Engineer: The target is a DUF4105 domain-containing protein from Bacteroidota, possibly a single domain of it: MIHVRIFHGSFTKPFSGDKHRELGGLFGGHVAVQIYDRVYGFYYADRNNIHIFPNPTHKSAIFQNQSLQEWEDIVKHKKETIISIRATEEEKQQMLAFYQRNLESPQWDYSFWGERCASNCHRLLTDFNKVSGGSRFLKAFFPGQLIATLKREAKNRGYLVRTKPGDSRRIWA

The starting design is an 81-residue minibinder: MSYEEKVKKLDEFREEQKKKTREYFEELAKKGKTKITKEDREEPTEEMEKNLKEFIKKYIIDDEELIEDAEEFLNDFKNPQ

Predicted structure:
Amino acid sequence: MIHVRIFHGSFTKPFSGDKHRELGGLFGGHVAVQIYDRVYGFYYADRNNIHIFPNPTHKSAIFQNQSLQEWEDIVKHKKETIISIRATEEEKQQMLAFYQRNLESPQWDYSFWGERCASNCHRLLTDFNKVSGGSRFLKAFFPGQLIATLKREAKNRGYLVRTKPGDSRRIWA
Amino acid sequence: MSYEEKVKKLDEFREEQKKKTREYFEELAKKGKTKITKEDREEPTEEMEKNLKEFIKKYIIDDEELIEDAEEFLNDFKNPQ
Repeated sequence: MIHVRIFHGSFTKPFSGDKHRELGGLFGGHVAVQIYDRVYGFYYADRNNIHIFPNPTHKSAIFQNQSLQEWEDIVKHKKETIISIRATEEEKQQMLAFYQRNLESPQWDYSFWGERCASNCHRLLTDFNKVSGGSRFLKAFFPGQLIATLKREAKNRGYLVRTKPGDSRRIWA
Repeated sequence: MSYEEKVKKLDEFREEQKKKTREYFEELAKKGKTKITKEDREEPTEEMEKNLKEFIKKYIIDDEELIEDAEEFLNDFKNPQ
């Protein structure tokens, strides 16, 4: 099994400008892939200087490789959706090779209208036939879009979906 | 409206908001910007929030899960990952 791990961004009530939740809660979500006891993701290098469009010659991106424990410490109070997907040992080794190459040298720049954490995961899953090819036309840019896509795929493909509750009830929100 | 029809409407809404926001950033790029600051996102975020409230009331007000999905979209835009 591989596990797509998605922690949700701030959870706000409809029509709320709830600044308390933003100040004391999660800001943005993130998407990562667990293979064995390691968690891999694609990320910006500088939060304050995200490229509009991809710059292939002056990339500002990193790939991450964390222990499962490090990931769980980061998300312990955050809402997290986990999609468990069957993968063969060969597929897992090929995915690890993909991440190892990109840890050394990212293939993509991180940009607002290009590759992001969610779209990179969506690309990986598509390349291994874990989601339908329709993802080319409705590419997930944001974690929430990937959650919606994978929940639909889970219905059709029998993937296990689990949501760990998180701090929608923060002490000041 | 069926759950599947609501999901389709939400997908269409999100794609339209991405398109409108992309057009805004393309105008910034014409002025020589290559990177997005927090301030650059304020106007598109306000517009998207307004449109989201109207969409929720019209199409998905009775489905809390879809409301949460729609709000996560706005929050993901406000707080890049």

How does it sit on the target?

Analyst: It has three helices, but the prediction does not settle on where they lie against the target. All the structures and binding outcomes here are computed, and none is measured.

Engineer: Do the binder mutations Glu15→Asp and Asp76→Ile, made together, undermine the starting design?

Analyst: Yes, predicted binding falls. One shortens an acidic side chain in helix 1, and the other replaces an acid in helix 3 with a branched hydrocarbon. Neither design has a reliable placement, so contacts cannot tell us which mutation is responsible.

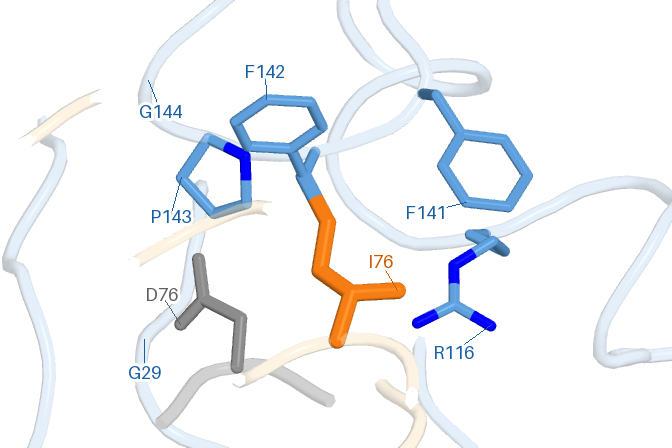
Asp76→Ile, with the old side chain in gray, the new one in orange, and target residues including Phe142, Pro143 and Gly144 in blue. Each close-up shows one of several predicted models, with close polar atoms joined by dashes; the text goes by what most predictions agree on, which may be fewer bonds.

Engineer: Suppose Glu15→Ala goes in alone. What happens to binding?

Analyst: It is predicted to decrease. Alanine generally suits a helix, but it gives up glutamate's charge and reach. The binder's position remains uncertain, so the cause is unclear.

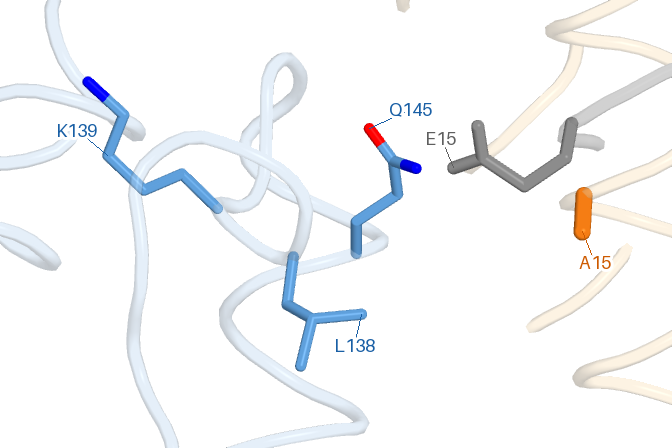
Glu15→Ala, with target residues Leu138, Lys139 and Gln145.

Engineer: What's the binding outcome of Glu26→Met?

Analyst: A predicted reduction. A flexible hydrophobic side chain replaces an acid further along helix 1, and there is still no dependable interface to explain the result.

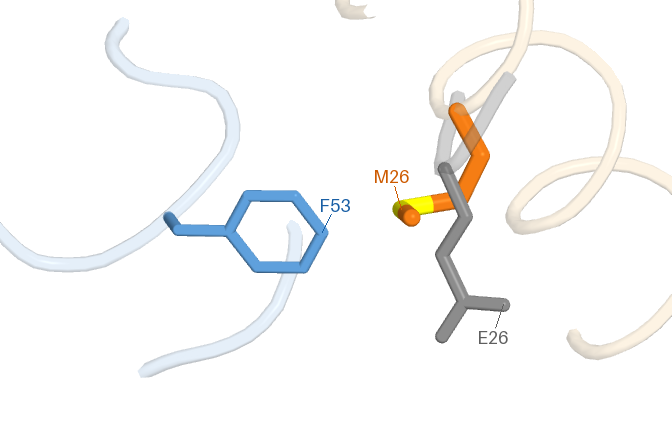
Glu26→Met, with the target's Phe53.

Engineer: Is binding gained or reduced with Ile67→Pro?

Analyst: Reduced, in the prediction. Proline lacks the backbone amide hydrogen that helices use for hydrogen bonding, so it may disturb helix 3. That is an inference from chemistry, since neither design docks convincingly.

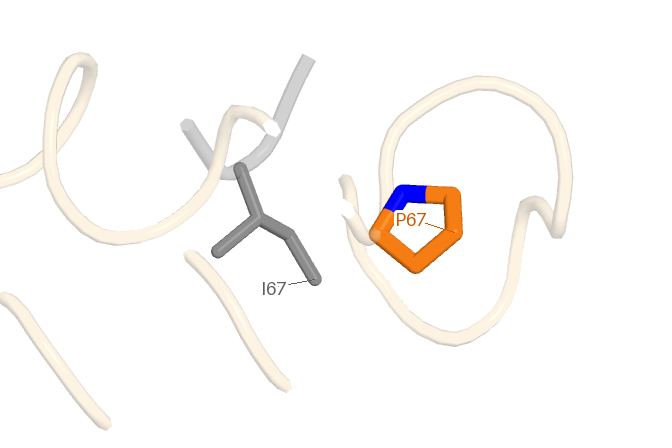
Ile67→Pro, with the old binder laid onto the new pose and no target residue near enough to draw.

Engineer: Would you call the design with Lys19→Leu a stronger or weaker binder?

Analyst: Stronger, as modelled, and it becomes the parent for the next mutation. The binder now takes a defined position, although its Leu19 makes no consistent contact with the target. Leucine may steady helix 1, or removing the positive charge may help, but the contacts do not decide it.

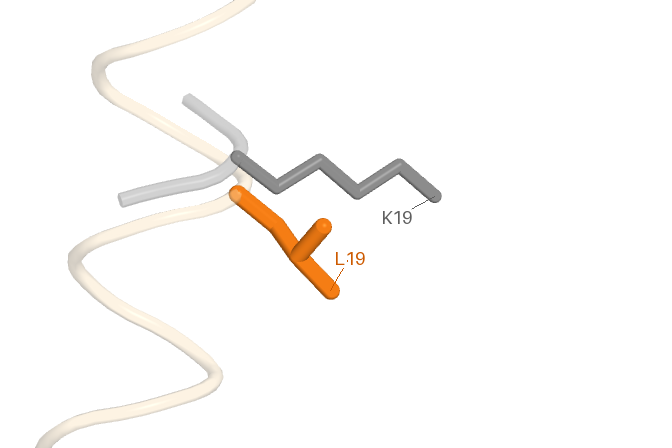
Lys19→Leu, with no target residue close enough to be shown.

Engineer: Does Asp76→Met undermine what this parent does well?

Analyst: Yes, it lowers predicted binding. In the parent, Asp76 rests against the target's Phe142 and Pro143 and hydrogen bonds to the backbone of Gly144. Methionine has no carboxylate to make that bond, which may be why the placement becomes uncertain again.

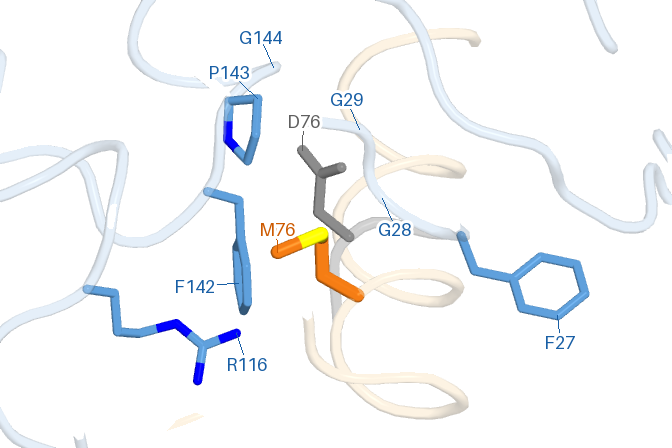
Asp76→Met, with target residues including Gly29, Phe142, Pro143 and Gly144.

Engineer: What happens to binding if Arg41→Met is introduced?

Analyst: Predicted binding increases greatly, and Met41 joins Leu19 in the parent. Both the old and new side chains reach from helix 2 to the target's Phe112, but uncharged methionine plausibly fits that ring's nonpolar surroundings better.

Elsewhere, binder Leu28 meets target Ile52, binder Leu52 meets target Trp172, and binder Lys18 hydrogen bonds to the backbone of target Lys139. Binder Lys33 leaves target Ile52, and binder Glu65 loses its salt bridge to target Lys151. The gain may therefore involve a wider adjustment of the interface.

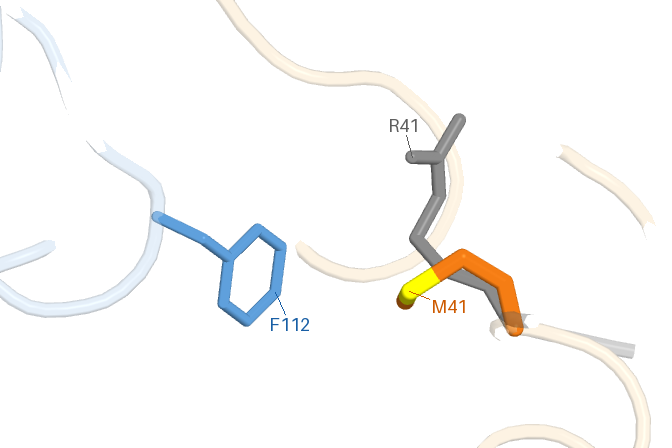
Arg41→Met, with the target's Phe112.

Engineer: What's the outcome of Asp76→Trp?

Analyst: A reduction in computed binding. Trp76 still touches the target's Phe142 and Pro143, adds Gly28 and Gly144, and exchanges a hydrogen bond to the backbone of Gly29 for bonds to those of His8 and Gly28. However, binder Asp11 loses its salt bridge to target Arg152, and binder Lys18 lets go of target Trp113 and Lys139. The large ring seems to gain local contact at the expense of helix 1. Along with the methionine result, this suggests that a small polar residue fits best here.

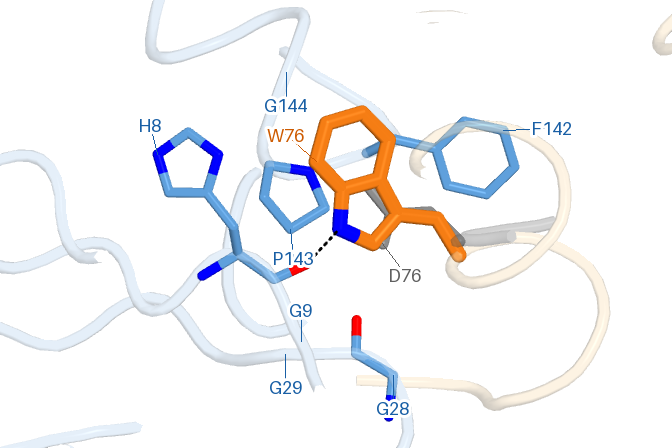
Asp76→Trp, with target residues including His8, Gly28, Phe142 and Pro143.

Engineer: Is binding gained or reduced with Asn79→Met?

Analyst: Sharply reduced, by prediction. Asn79, in the binder's tail, lies against the target's Phe27, and with methionine the binder has no clear placement. A short polar side chain may suit the tail's shape, even beside an aromatic ring, though that contact alone does not explain so large a loss.

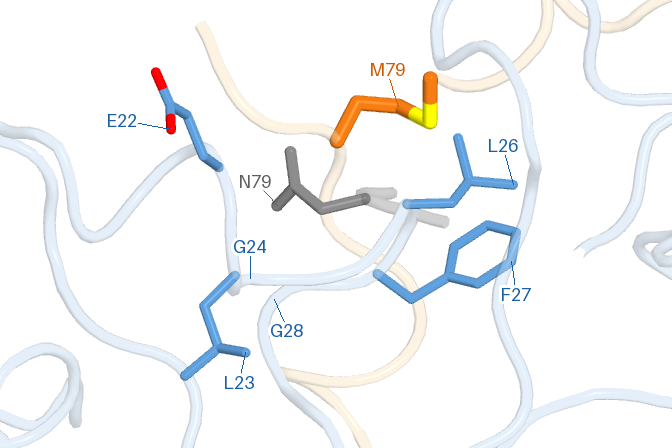
Asn79→Met, with target residues including Leu26, Phe27 and Gly28.

Engineer: If Leu28→Tyr and Glu65→Phe were made together, would the binder be stronger or weaker?

Analyst: Much weaker, as modelled. The parent's Leu28 in helix 1 sits against target Ile52, while its Glu65 in helix 3 only grazes target Lys151. With both aromatics, the docking becomes unreliable. Tyrosine could crowd Ile52, or phenylalanine could be poorly suited to a polar spot, but their effects cannot be separated.

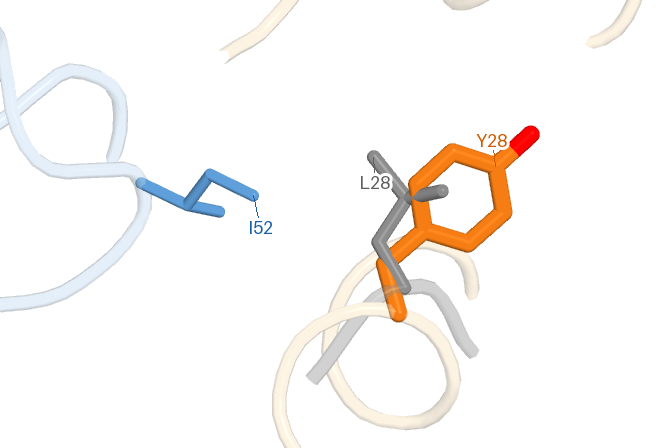
Leu28→Tyr, with the target's Ile52.

Engineer: Does Phe25→Leu undermine the parent's hold on the target?

Analyst: Yes, severely, in the prediction. Phe25 extends from helix 1 into a hydrophobic patch formed by the target's Ile52, Phe112 and Trp113. Leucine is also hydrophobic, yet the binder no longer settles in place. The patch probably needs the breadth of the aromatic ring.

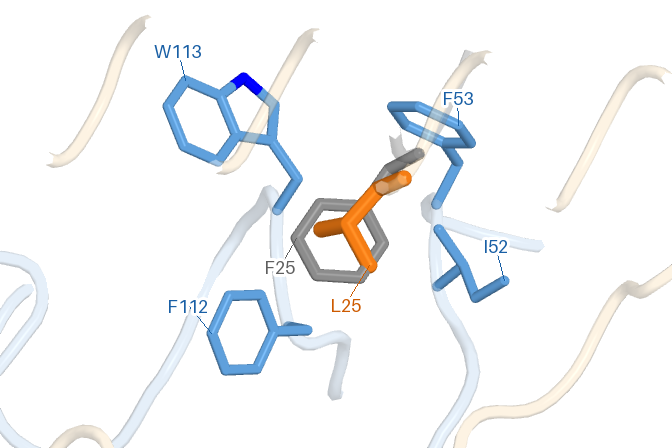
Phe25→Leu, with target residues Ile52, Phe53, Phe112 and Trp113.

Engineer: Suppose Glu15→Tyr is introduced. What happens to binding?

Analyst: It is predicted to drop steeply. Glu15 only brushes the target's Lys139 and Gln145, yet with tyrosine the binder loses its defined position. Alanine also fared worse, as did aspartate in a paired mutation. Glutamate's length and charge may both matter, but such faint contacts do not establish why.

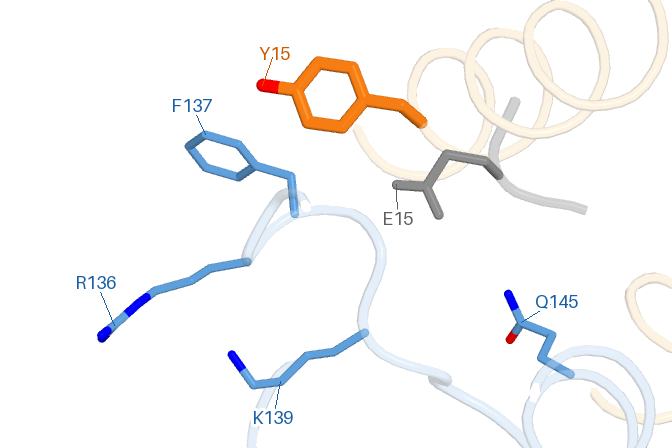
Glu15→Tyr, with target residues Arg136, Phe137, Lys139 and Gln145.

Engineer: What's the binding outcome of Gln81→Ile?

Analyst: A large predicted reduction. At the binder's C-terminus, Gln81 nestles among the target's Gly28, Gly29, Cys117 and Pro143, hydrogen bonds to Arg116, and makes a backbone hydrogen bond with Tyr110. Isoleucine touches target Ile50 instead.

Contacts shift elsewhere too. Binder Leu28 and Leu52 lose their partners, binder Lys33 returns to target Ile52, and binder Arg14 comes near the like-charged target Arg152. The glutamine amide probably helps hold the tail in place through bonding that a hydrocarbon cannot supply.

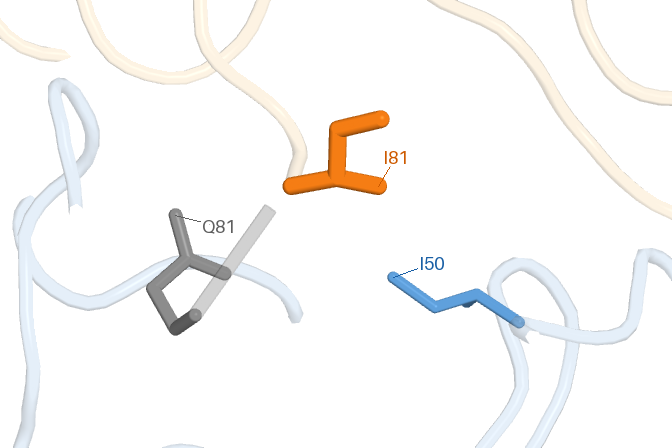
Gln81→Ile, with the old binder laid onto the new pose and the target's Ile50 shown.

Engineer: Is binding gained or reduced with Glu23→Lys and Asp69→Glu together?

Analyst: Gained, according to the prediction, and both are carried forward. Position 23 in helix 1 has no lasting target contact before or after. Asp69 in helix 3 has none either, but Glu69, longer by one methylene, touches the target's Ala148 and forms a salt bridge with Arg152.

Binder Asp11 loses its own bridge to that arginine, binder Val7 settles against it, and binder Arg14 brings a positive charge close. Binder Lys18 switches its hydrogen bond from the backbone of target Lys139 to that of Phe137, and binder Phe25 leaves target Phe112. Glutamate's extra reach is a plausible explanation for the gain, but neither mutation is tested alone.

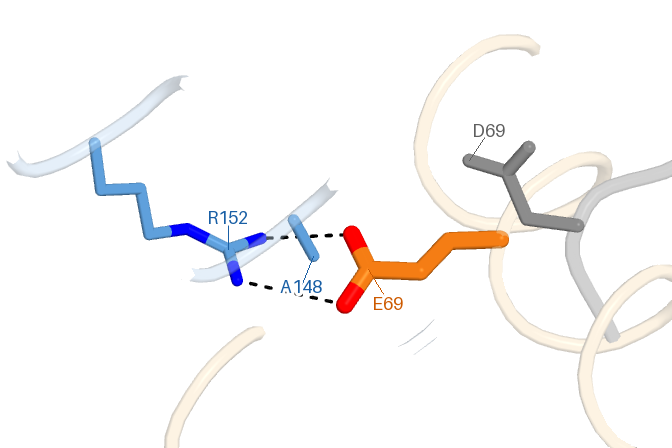
Asp69→Glu, with target residues Ala148 and Arg152.

Engineer: Would Arg22→Phe give a stronger or weaker binder?

Analyst: Weaker, as computed. Either side chain reaches from helix 1 to the target's Phe53 and Trp113. With phenylalanine, binder Phe25 regains target Phe112, among other new contacts, but binder Thr21 loses target Trp113 and binder Val7 loses target Arg152. Arginine's flexible chain and flat, charged tip may suit these rings better than another ring does.

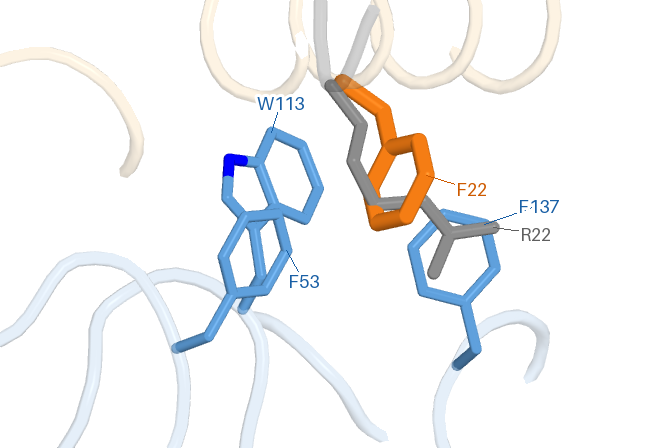
Arg22→Phe, with target residues Phe53, Trp113 and Phe137.

Engineer: Which design comes out best overall?

Analyst: The one carrying Lys19→Leu, Glu23→Lys, Arg41→Met and Asp69→Glu. Its predicted binding is far better than the starting design's, and its interface is modelled with confidence. Its sequence is: MSYEEKVKKLDEFREEQKLKTRKYFEELAKKGKTKITKEDMEEPTEEMEKNLKEFIKKYIIDDEELIEEAEEFLNDFKNPQ

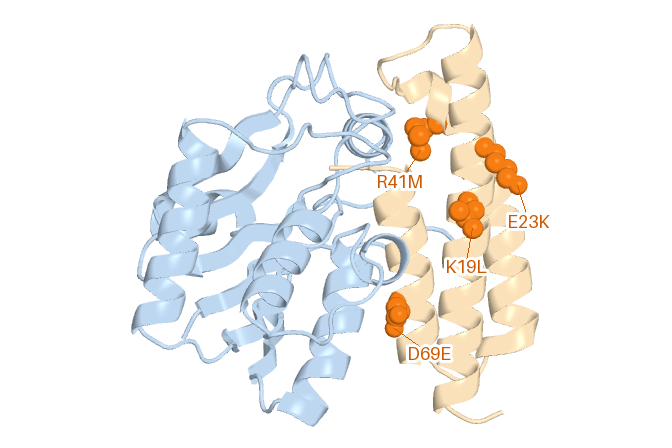
The final complex, with the target in pale blue, the binder in pale orange, and side chains that differ from the start as orange spheres.

Engineer: What does this target want from a binder?

Analyst: The predictions favor nonpolar cover for the target's hydrophobic loops. The binder's aromatic Phe25 covers target Ile52, Phe53 and Trp113, with binder Arg22 alongside, and its flexible Met41 meets target Phe112. Leucine is preferred to lysine at binder position 19, which touches target Phe137 in the final complex.

In helix 3 and the tail, the predictions favor keeping particular polar side chains: a small Asp76 to bond with the target's backbone at Gly144, Asn79 beside target Phe27, and Gln81 by target Gly29 and Tyr110. An acid at binder position 69 long enough to reach target Arg152 also looks useful, though that evidence comes paired with Lys23.

They disfavor hydrophobic replacements at binder positions 76, 79 and 81, shrinking Phe25 to leucine, phenylalanine at 22, proline at 67, methionine at 26, paired aromatics at 28 and 65, and replacing Glu15. A nearby aromatic on the target is not reason enough to make a binder residue hydrophobic, because the polar side chain already there may be helping to position the binder.